# Editing a minibinder against a DUF2507 protein

Let's begin at the very end of the target's chain, with a phenylalanine whose aromatic ring offers a binder something greasy to gather around. The target is a DUF2507 domain-containing protein from Bacillales, and our binder is a 91-residue minibinder. Every structure and binding effect here is computed, not measured.

Here is the target: MEKIKLALNYALMLEMMKAKGFSSPTIVALLSEGNEELLESIGEGIPSWKTLVDYYHLHKDKFHKALKEGYKISFLTKGALKSLLAIMFEMKEGVDFVDTGEYLDKVKFSSDNLQSLREVISNNWSIVVLEEDSEQASVVVNIELTHKPNF

And here is the starting binder: GEVKLEIEIKFKNKSKDPEKYEEEIDANLSDKEIKQLAKKIAKDLIDEFRHLAGKDLKKLKESSTEDYIIVILQNPEGEIILIIIIKIVRN

Predicted structure:
């Protein structure tokens, strides 16, 4: 059975909640209550936290399945990909990677964090392994468009 | 009903089909919110492809209606090389 697909705005807001350390039951409780003021303390909504709250109430079964079995993002712009890396892993452009224009260069992950990214990243991006250090459980990758145009 | 963003990216001078993506938003967002998301995606894509191509892409046209956003980018020679279409589909 295929994973639930989430639009990038919902995925980013969900990952903001996870980054604060909220368990799945806590995430459900916060969205069920719909306390937008509390949610605003987590970060800026996309376009608003109300949109995630409303999505949860309209699609409870789909959302619960995404939490339990994981989800895939349907499409990511490069800007949204950078936001995802910042939210999930606190990565900063210029510190943790360089954007060459063609790809994100030499992004370093723990093996666990790379697996987390692989589970959610949209198919328009491909992860190319450059270096793997099994003793340190770390991987250095490039992240590039799956279908790169030639200008 | 359902609301989707259909994102189509056409590369001029390629004989293959355009890249097509869908974002299922749902009917709960206001028209304003859906348009905000579509405009952000368009801006991100313009920035992304300008960076990929370097400094040479110029915006020949950007048109926005209730149902879609179209952006046409050209190289310095005036050739159209990229067309981005984000269509708001309501069922």
């Amino acid at each position: 059975m295929e994973k639930i697909k989430l639009a990038l705005n919902y995925a980013l807001m969900l990952e903001m909640m996870k980054a604060k350390g909220f368990s799945s039951p806590t995430i459900v409780a916060l969205l069920s209550e719909g306390n937008e003021e509390l949610l605003e303390s987590i970060g800026e909504g996309i376009p608003s936290w109300k949109t995630l709250v409303d999505y949860y109430h309209l699609h409870k079964d789909k959302f619960h399945k995404a939490l339990k079995e994981g989800y895939k993002i349907s499409f990511l712009t490069k800007g949204a990909l950078k936001s995802l890396l910042a939210i999930m892993f606190e990565m900063k452009e210029g510190v943790d990677f360089v954007d060459t224009g063609e790809y994100l260069d030499k992004v370093k992950f723990s093996s666990d964090n790379l697996q987390s990214l692989r589970e959610v990243i949209s198919n328009n991006w491909s992860i190319v392994v450059l270096e793997e250090d099994s003793e340190q459980a770390s991987v250095v990758v490039n992240i590039e468009l799956t279908h790169k145009p030639n200008f | 009903g359902e609301v989707k963003l259909e994102i189509e990216i056409k590369f001029k001078n390629k004989s293959k089909d355009p890249e097509k993506y869908e974002e299922e938003i749902d009917a709960n967002l206001s028209d304003k919110e859906i348009k905000q998301l579509a405009k952000k995606i368009a801006k991100d894509l313009i920035d992304e492809f300008r960076h990929l191509a370097g400094k040479d892409l110029k915006k020949l046209k950007e048109s926005s209606t209730e149902d879609y956003i179209i952006v046409i980018l050209q190289n310095p020679e005036g050739e159209i090389i990229l067309i981005i279409i984000i269509k708001i589909v309501r069922n």

That phenylalanine is the target's F151. The binder's first helix runs past target P47, T77 and K78 to reach it, while the binder's second strand lies against target A7, L8, Y10 and F75. We compare each mutant with the best design so far, which I call the reference. At first, that is the starting binder.

## 1. L37H/E48L

Computationally, the binder carrying L37H/E48L binds less well than the reference. Both edits sit in the first helix. L37 rests against target N9 and P47, whereas histidine finds no lasting partner. E48 hydrogen-bonds to the backbone of target K78 and touches W125; leucine cannot make that bond and meets target L145 instead. Either loss could matter, and we keep neither edit.

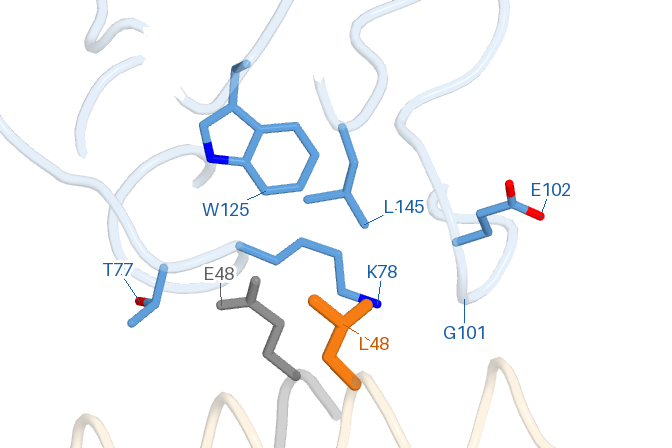
E48L, with the old side chain gray, the new one orange, and target residues including K78, W125 and L145 blue. In every panel, a dashed line is a polar contact in that particular model; some don't hold up in repeat predictions, and the text doesn't count them.

## 2. L52Y

A note on L52Y: predicted binding goes down sharply. L52, further along the same helix, nestles among target G101, E102, P149 and F151. Tyrosine trades G101 for L145, and next door the binder's H51 loses its hydrogen bonds to target K78 and D99. Perhaps the larger ring is hard to accommodate with its neighbours unchanged. Leucine stays.

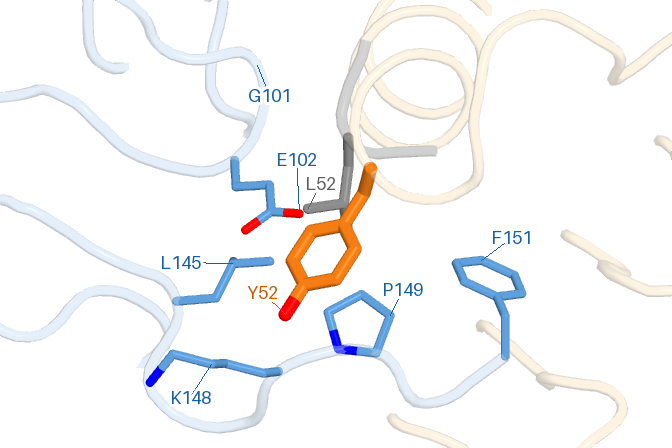
L52Y among target G101, E102, L145, P149 and F151.

## 3. E23F/E24L

What E23F/E24L does to predicted binding is weaken it greatly. On the second strand, E23 hydrogen-bonds to target S74 and the backbone of L8, and E24 forms a salt bridge with target K62. Phenylalanine still touches target A7 and F75 but cannot supply those bonds, and leucine only grazes target A7 and Y10. This stretch seems to prefer polar partners, though we cannot divide the blame. Both glutamates stay.

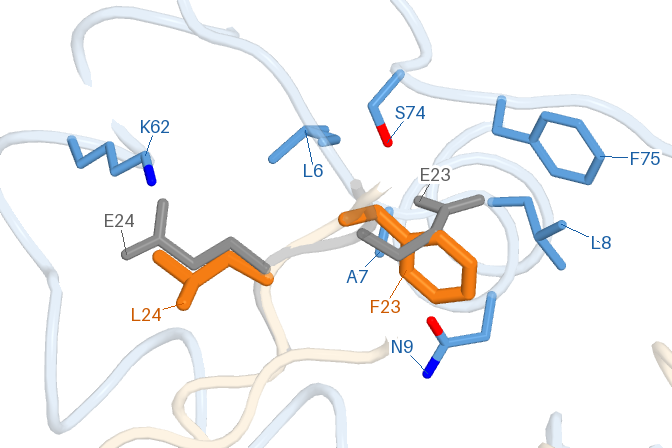
E23F/E24L beside target A7, L8, K62, S74 and F75.

## 4. A53G

In the calculation, the A53G mutant compares very unfavorably with the reference. The methyl group of A53, in the first helix, touches target F151. Glycine removes it and makes the backbone more flexible. Either might matter in this setting, but the mutant cannot be placed reliably on the target, so we have no new contacts to inspect. We keep alanine.

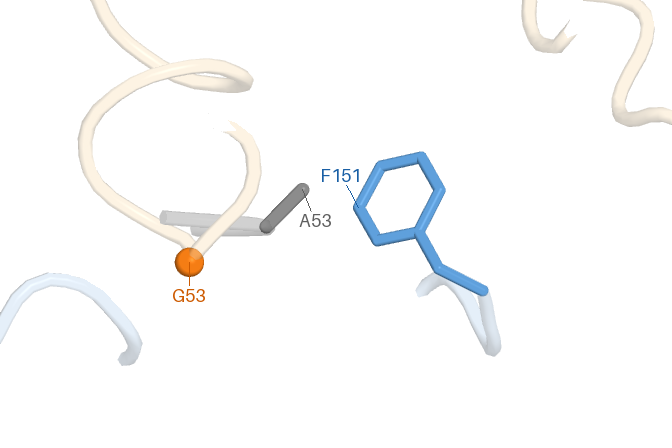
A53G next to target F151.

## 5. F11Y

For F11Y, expected binding goes down. F11, on the first strand, lies against target P149 and F151, while tyrosine holds on to P149 alone. The only chemical difference is a hydroxyl, which may be unwelcome beside these nonpolar side chains. The reference is unchanged.

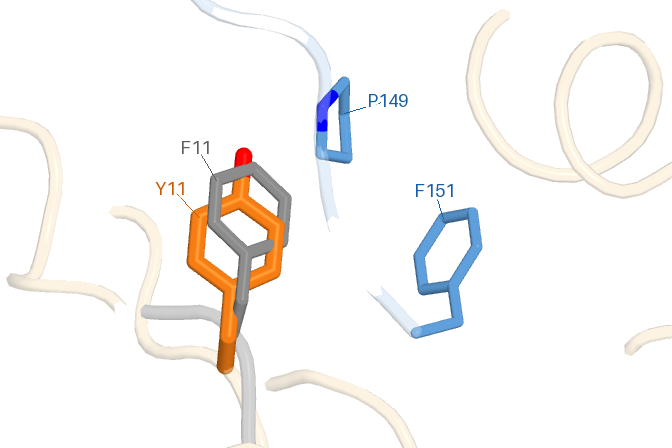
F11Y beside target P149 and F151.

## 6. I25L

What I25L does to modelled binding is strengthen it. I25, on the second strand, uses its backbone to hydrogen-bond with target Y10; leucine merely brushes target A7, N9 and Y10. Elsewhere, binder L29 gains contact with target P47, and binder E23 loses contact with target F75. These contacts don't really explain the gain, although moving the side chain's branch away from the backbone might let the strand settle differently. This mutant becomes the reference.

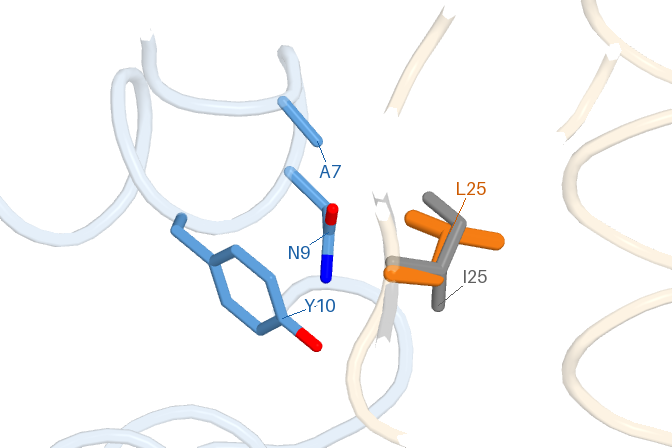
I25L alongside target A7, N9 and Y10.

## 7. L52A

Computationally, the binder carrying L52A falls short of the reference. Where leucine fills the space among target G101, E102, P149 and F151, alanine loses P149 and scarcely reaches the others. The likely reading is that a methyl group buries too little surface here. We leave this edit behind.

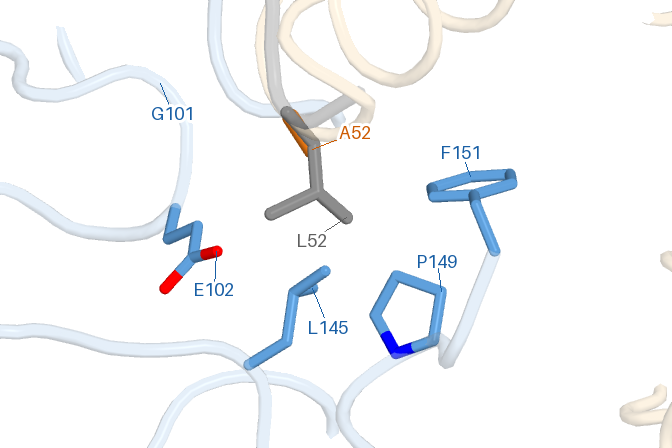
L52A facing target G101, E102, P149 and F151.

## 8. I7W/E24Y

A note on I7W/E24Y: predicted binding drops steeply. In the reference, I7 on the first strand leans on target F75, and E24 pairs with target K62. Tryptophan adds considerable bulk and tyrosine removes a charge, so crowding and a lost salt bridge are both plausible. With no trustworthy arrangement of the complex, we cannot tell which applies. Neither edit goes forward.

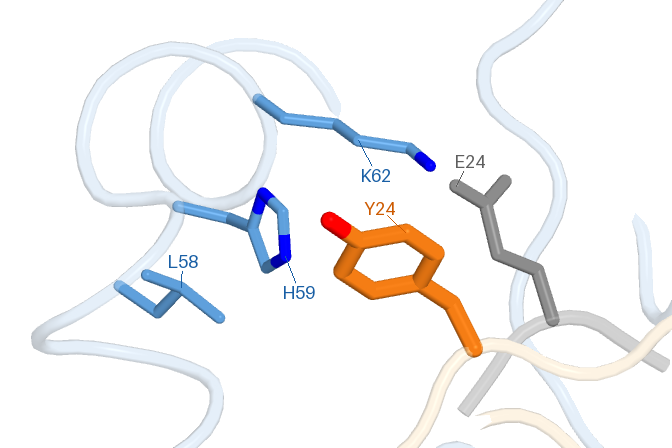
E24Y near target L58, H59 and K62.

## 9. E48N

What E48N does to computed binding is weaken it substantially. Glutamate lies along target K78 and hydrogen-bonds to its backbone. Asparagine still touches and bonds to that lysine, but the bond to its backbone is gone. Further away, binder F11 loses target F151 and binder L29 loses target P47. Asparagine is one carbon shorter, so it may simply lack the reach. We set it aside.

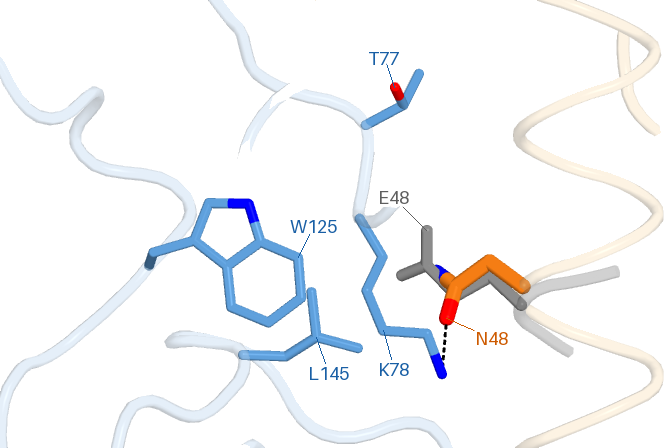
E48N with target T77, K78, W125 and L145.

## 10. N13D/E48Q

In the prediction, the binder carrying N13D/E48Q compares favorably with the reference. N13, in a loop, only skims target N150, and aspartate has no consistent partner there. Glutamine at 48 preserves both the packing against target K78 and the bond to its backbone. Meanwhile, binder L45 picks up target F75, and binder L82 picks up target F151.

Notice that glutamine has asparagine's amide with glutamate's length, which suggests that reach matters more than charge. Still, the edits arrive together, so neither gets the credit alone. Both join I25L in the reference.

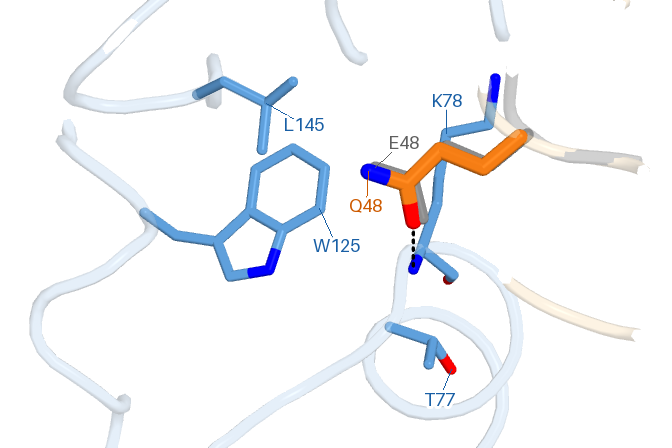
E48Q beside target T77, K78, W125 and L145.

## 11. Y21M/D44Y

With Y21M/D44Y, expected binding goes down a long way. Y21, on the second strand, sits against target F75 and N124, and D44, in the first helix, hydrogen-bonds to target T77. We have removed a ring from one place and put a ring where a small polar group sat. Either could spoil the fit, but the mutant's position is too uncertain to say. The reference stands.

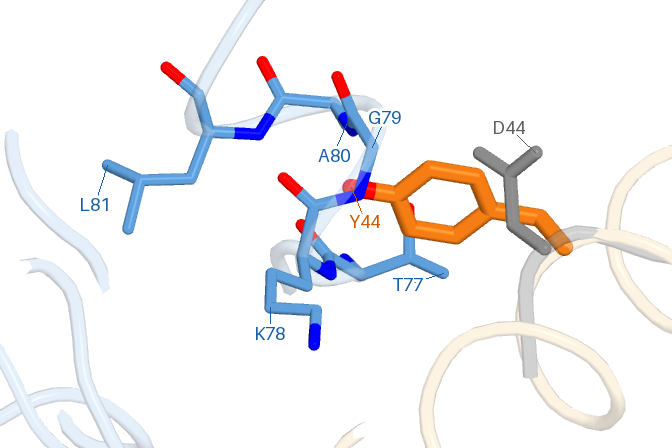
D44Y near target T77, K78, G79 and A80, with the mutant laid onto the earlier design's pose.

## 12. L52Y/A53G

What L52Y/A53G does to predicted binding is leave it about as it is. Tyrosine keeps leucine's contacts with target E102, P149 and F151 and adds L145. Glycine gives up target F151, but its backbone bonds to target E102, and binder L57 now reaches that phenylalanine.

Remember that each edit alone is very costly in the starting binder. Glycine may make room for tyrosine, although the reference has also changed since then. Binder H51 again loses its hydrogen bonds, so that loss alone probably doesn't explain mutant 2. We don't adopt the pair.

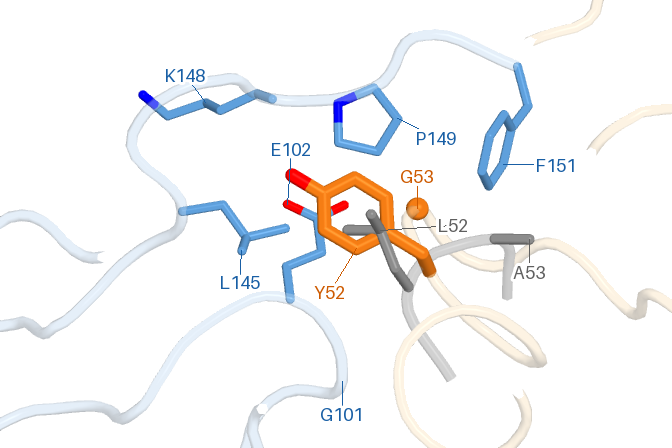
L52Y/A53G among target E102, L145, P149 and F151.

## 13. D44N/L52Q

Computationally, the D44N/L52Q mutant binds far less well than the reference. Asparagine at 44 still touches target T77 but loses aspartate's hydrogen bond. Glutamine at 52 retains target E102, P149 and F151 and adds G101, yet it brings a polar amide against proline and phenylalanine. The cost could come from the missing bond, from burying that amide, or from both. We keep neither edit.

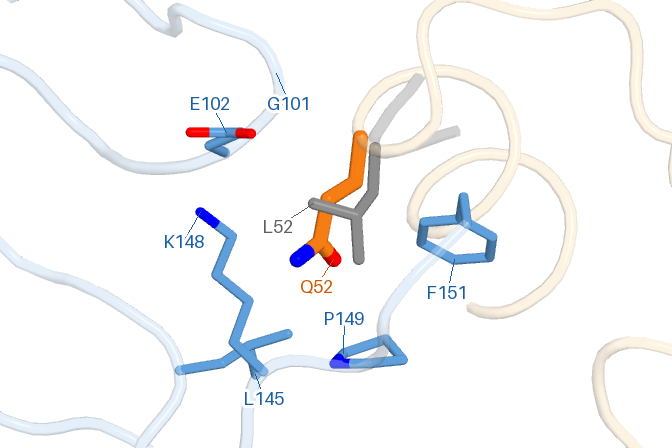
L52Q against target G101, E102, P149 and F151.

## 14. E19Q/A53S

A note on E19Q/A53S: modelled binding roughly stays put. E19, on the second strand, hardly meets target H147, whereas glutamine hydrogen-bonds to its backbone. Serine at 53 touches target F151 as alanine does, presumably because it is also small. So a new hydrogen bond need not bring a net gain, and the reference remains.

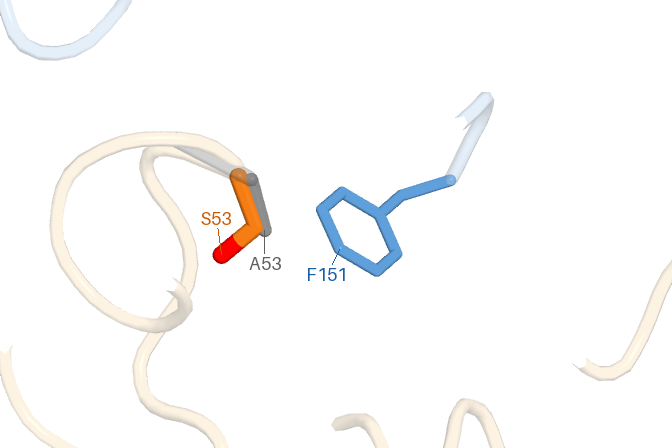
A53S next to target F151.

## 15. H51E

What H51E does to predicted binding is leave it much the same. H51, in the first helix, hydrogen-bonds to target K78 and D99. Glutamate forms a salt bridge with that lysine but sets its negative charge near the aspartate. Binder L52 also gains a bond from its backbone to that of target G101. Attraction and repulsion may roughly cancel, and we keep histidine.

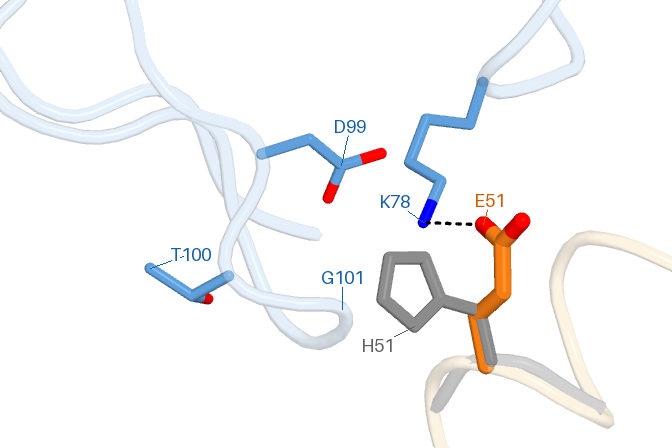
H51E beside target K78, D99 and G101.

## What this target wants

The best design is mutant 10, which carries N13D/I25L/E48Q. It is predicted to bind far better than the starting binder, with a confidently modelled interface.

Here is its sequence: GEVKLEIEIKFKDKSKDPEKYEEELDANLSDKEIKQLAKKIAKDLIDQFRHLAGKDLKKLKESSTEDYIIVILQNPEGEIILIIIIKIVRN

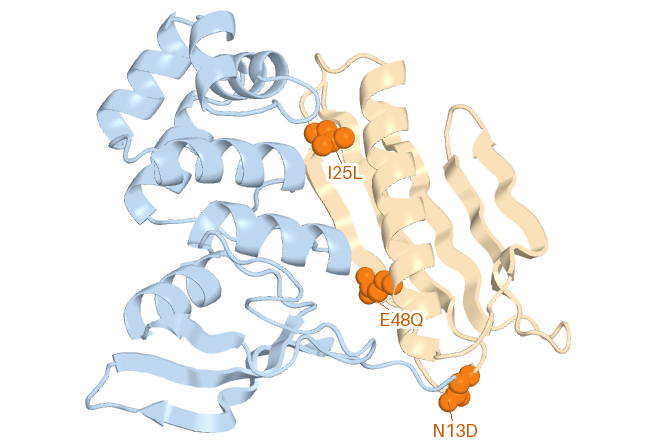
The whole final complex, with the target pale blue, the binder pale orange, and side chains that differ from the start as orange spheres.

Let's return to that terminal phenylalanine. Around target P149 and F151, the predictions favor a nonpolar cluster, built from binder F11, F49, L52, A53, I81 and L82. They prefer phenylalanine to tyrosine at 11, leucine to alanine at 52, and accept a small residue at 53. Tyrosine at 52 and glycine at 53 are tolerated together, though each fares poorly alone.

In the middle of the site, binder I7, Y21 and L45 cover target F75. Beside them, the predictions favor aspartate at 44 for target T77, and a polar side chain at 48 long enough to reach the backbone of target K78. Position 51 accepts histidine or glutamate. Toward the far end, they favor leucine at 25, with binder E23 bonding to the backbone of target L8, binder E24 pairing with target K62, and binder L37 resting on target P47.

Above all, they discourage shortening position 48 and swapping the polar anchors at 23, 24, 44 and 48 for greasy or aromatic side chains. Those swaps all come in paired edits, so treat that warning as a pattern across the site, with each position's share still uncertain.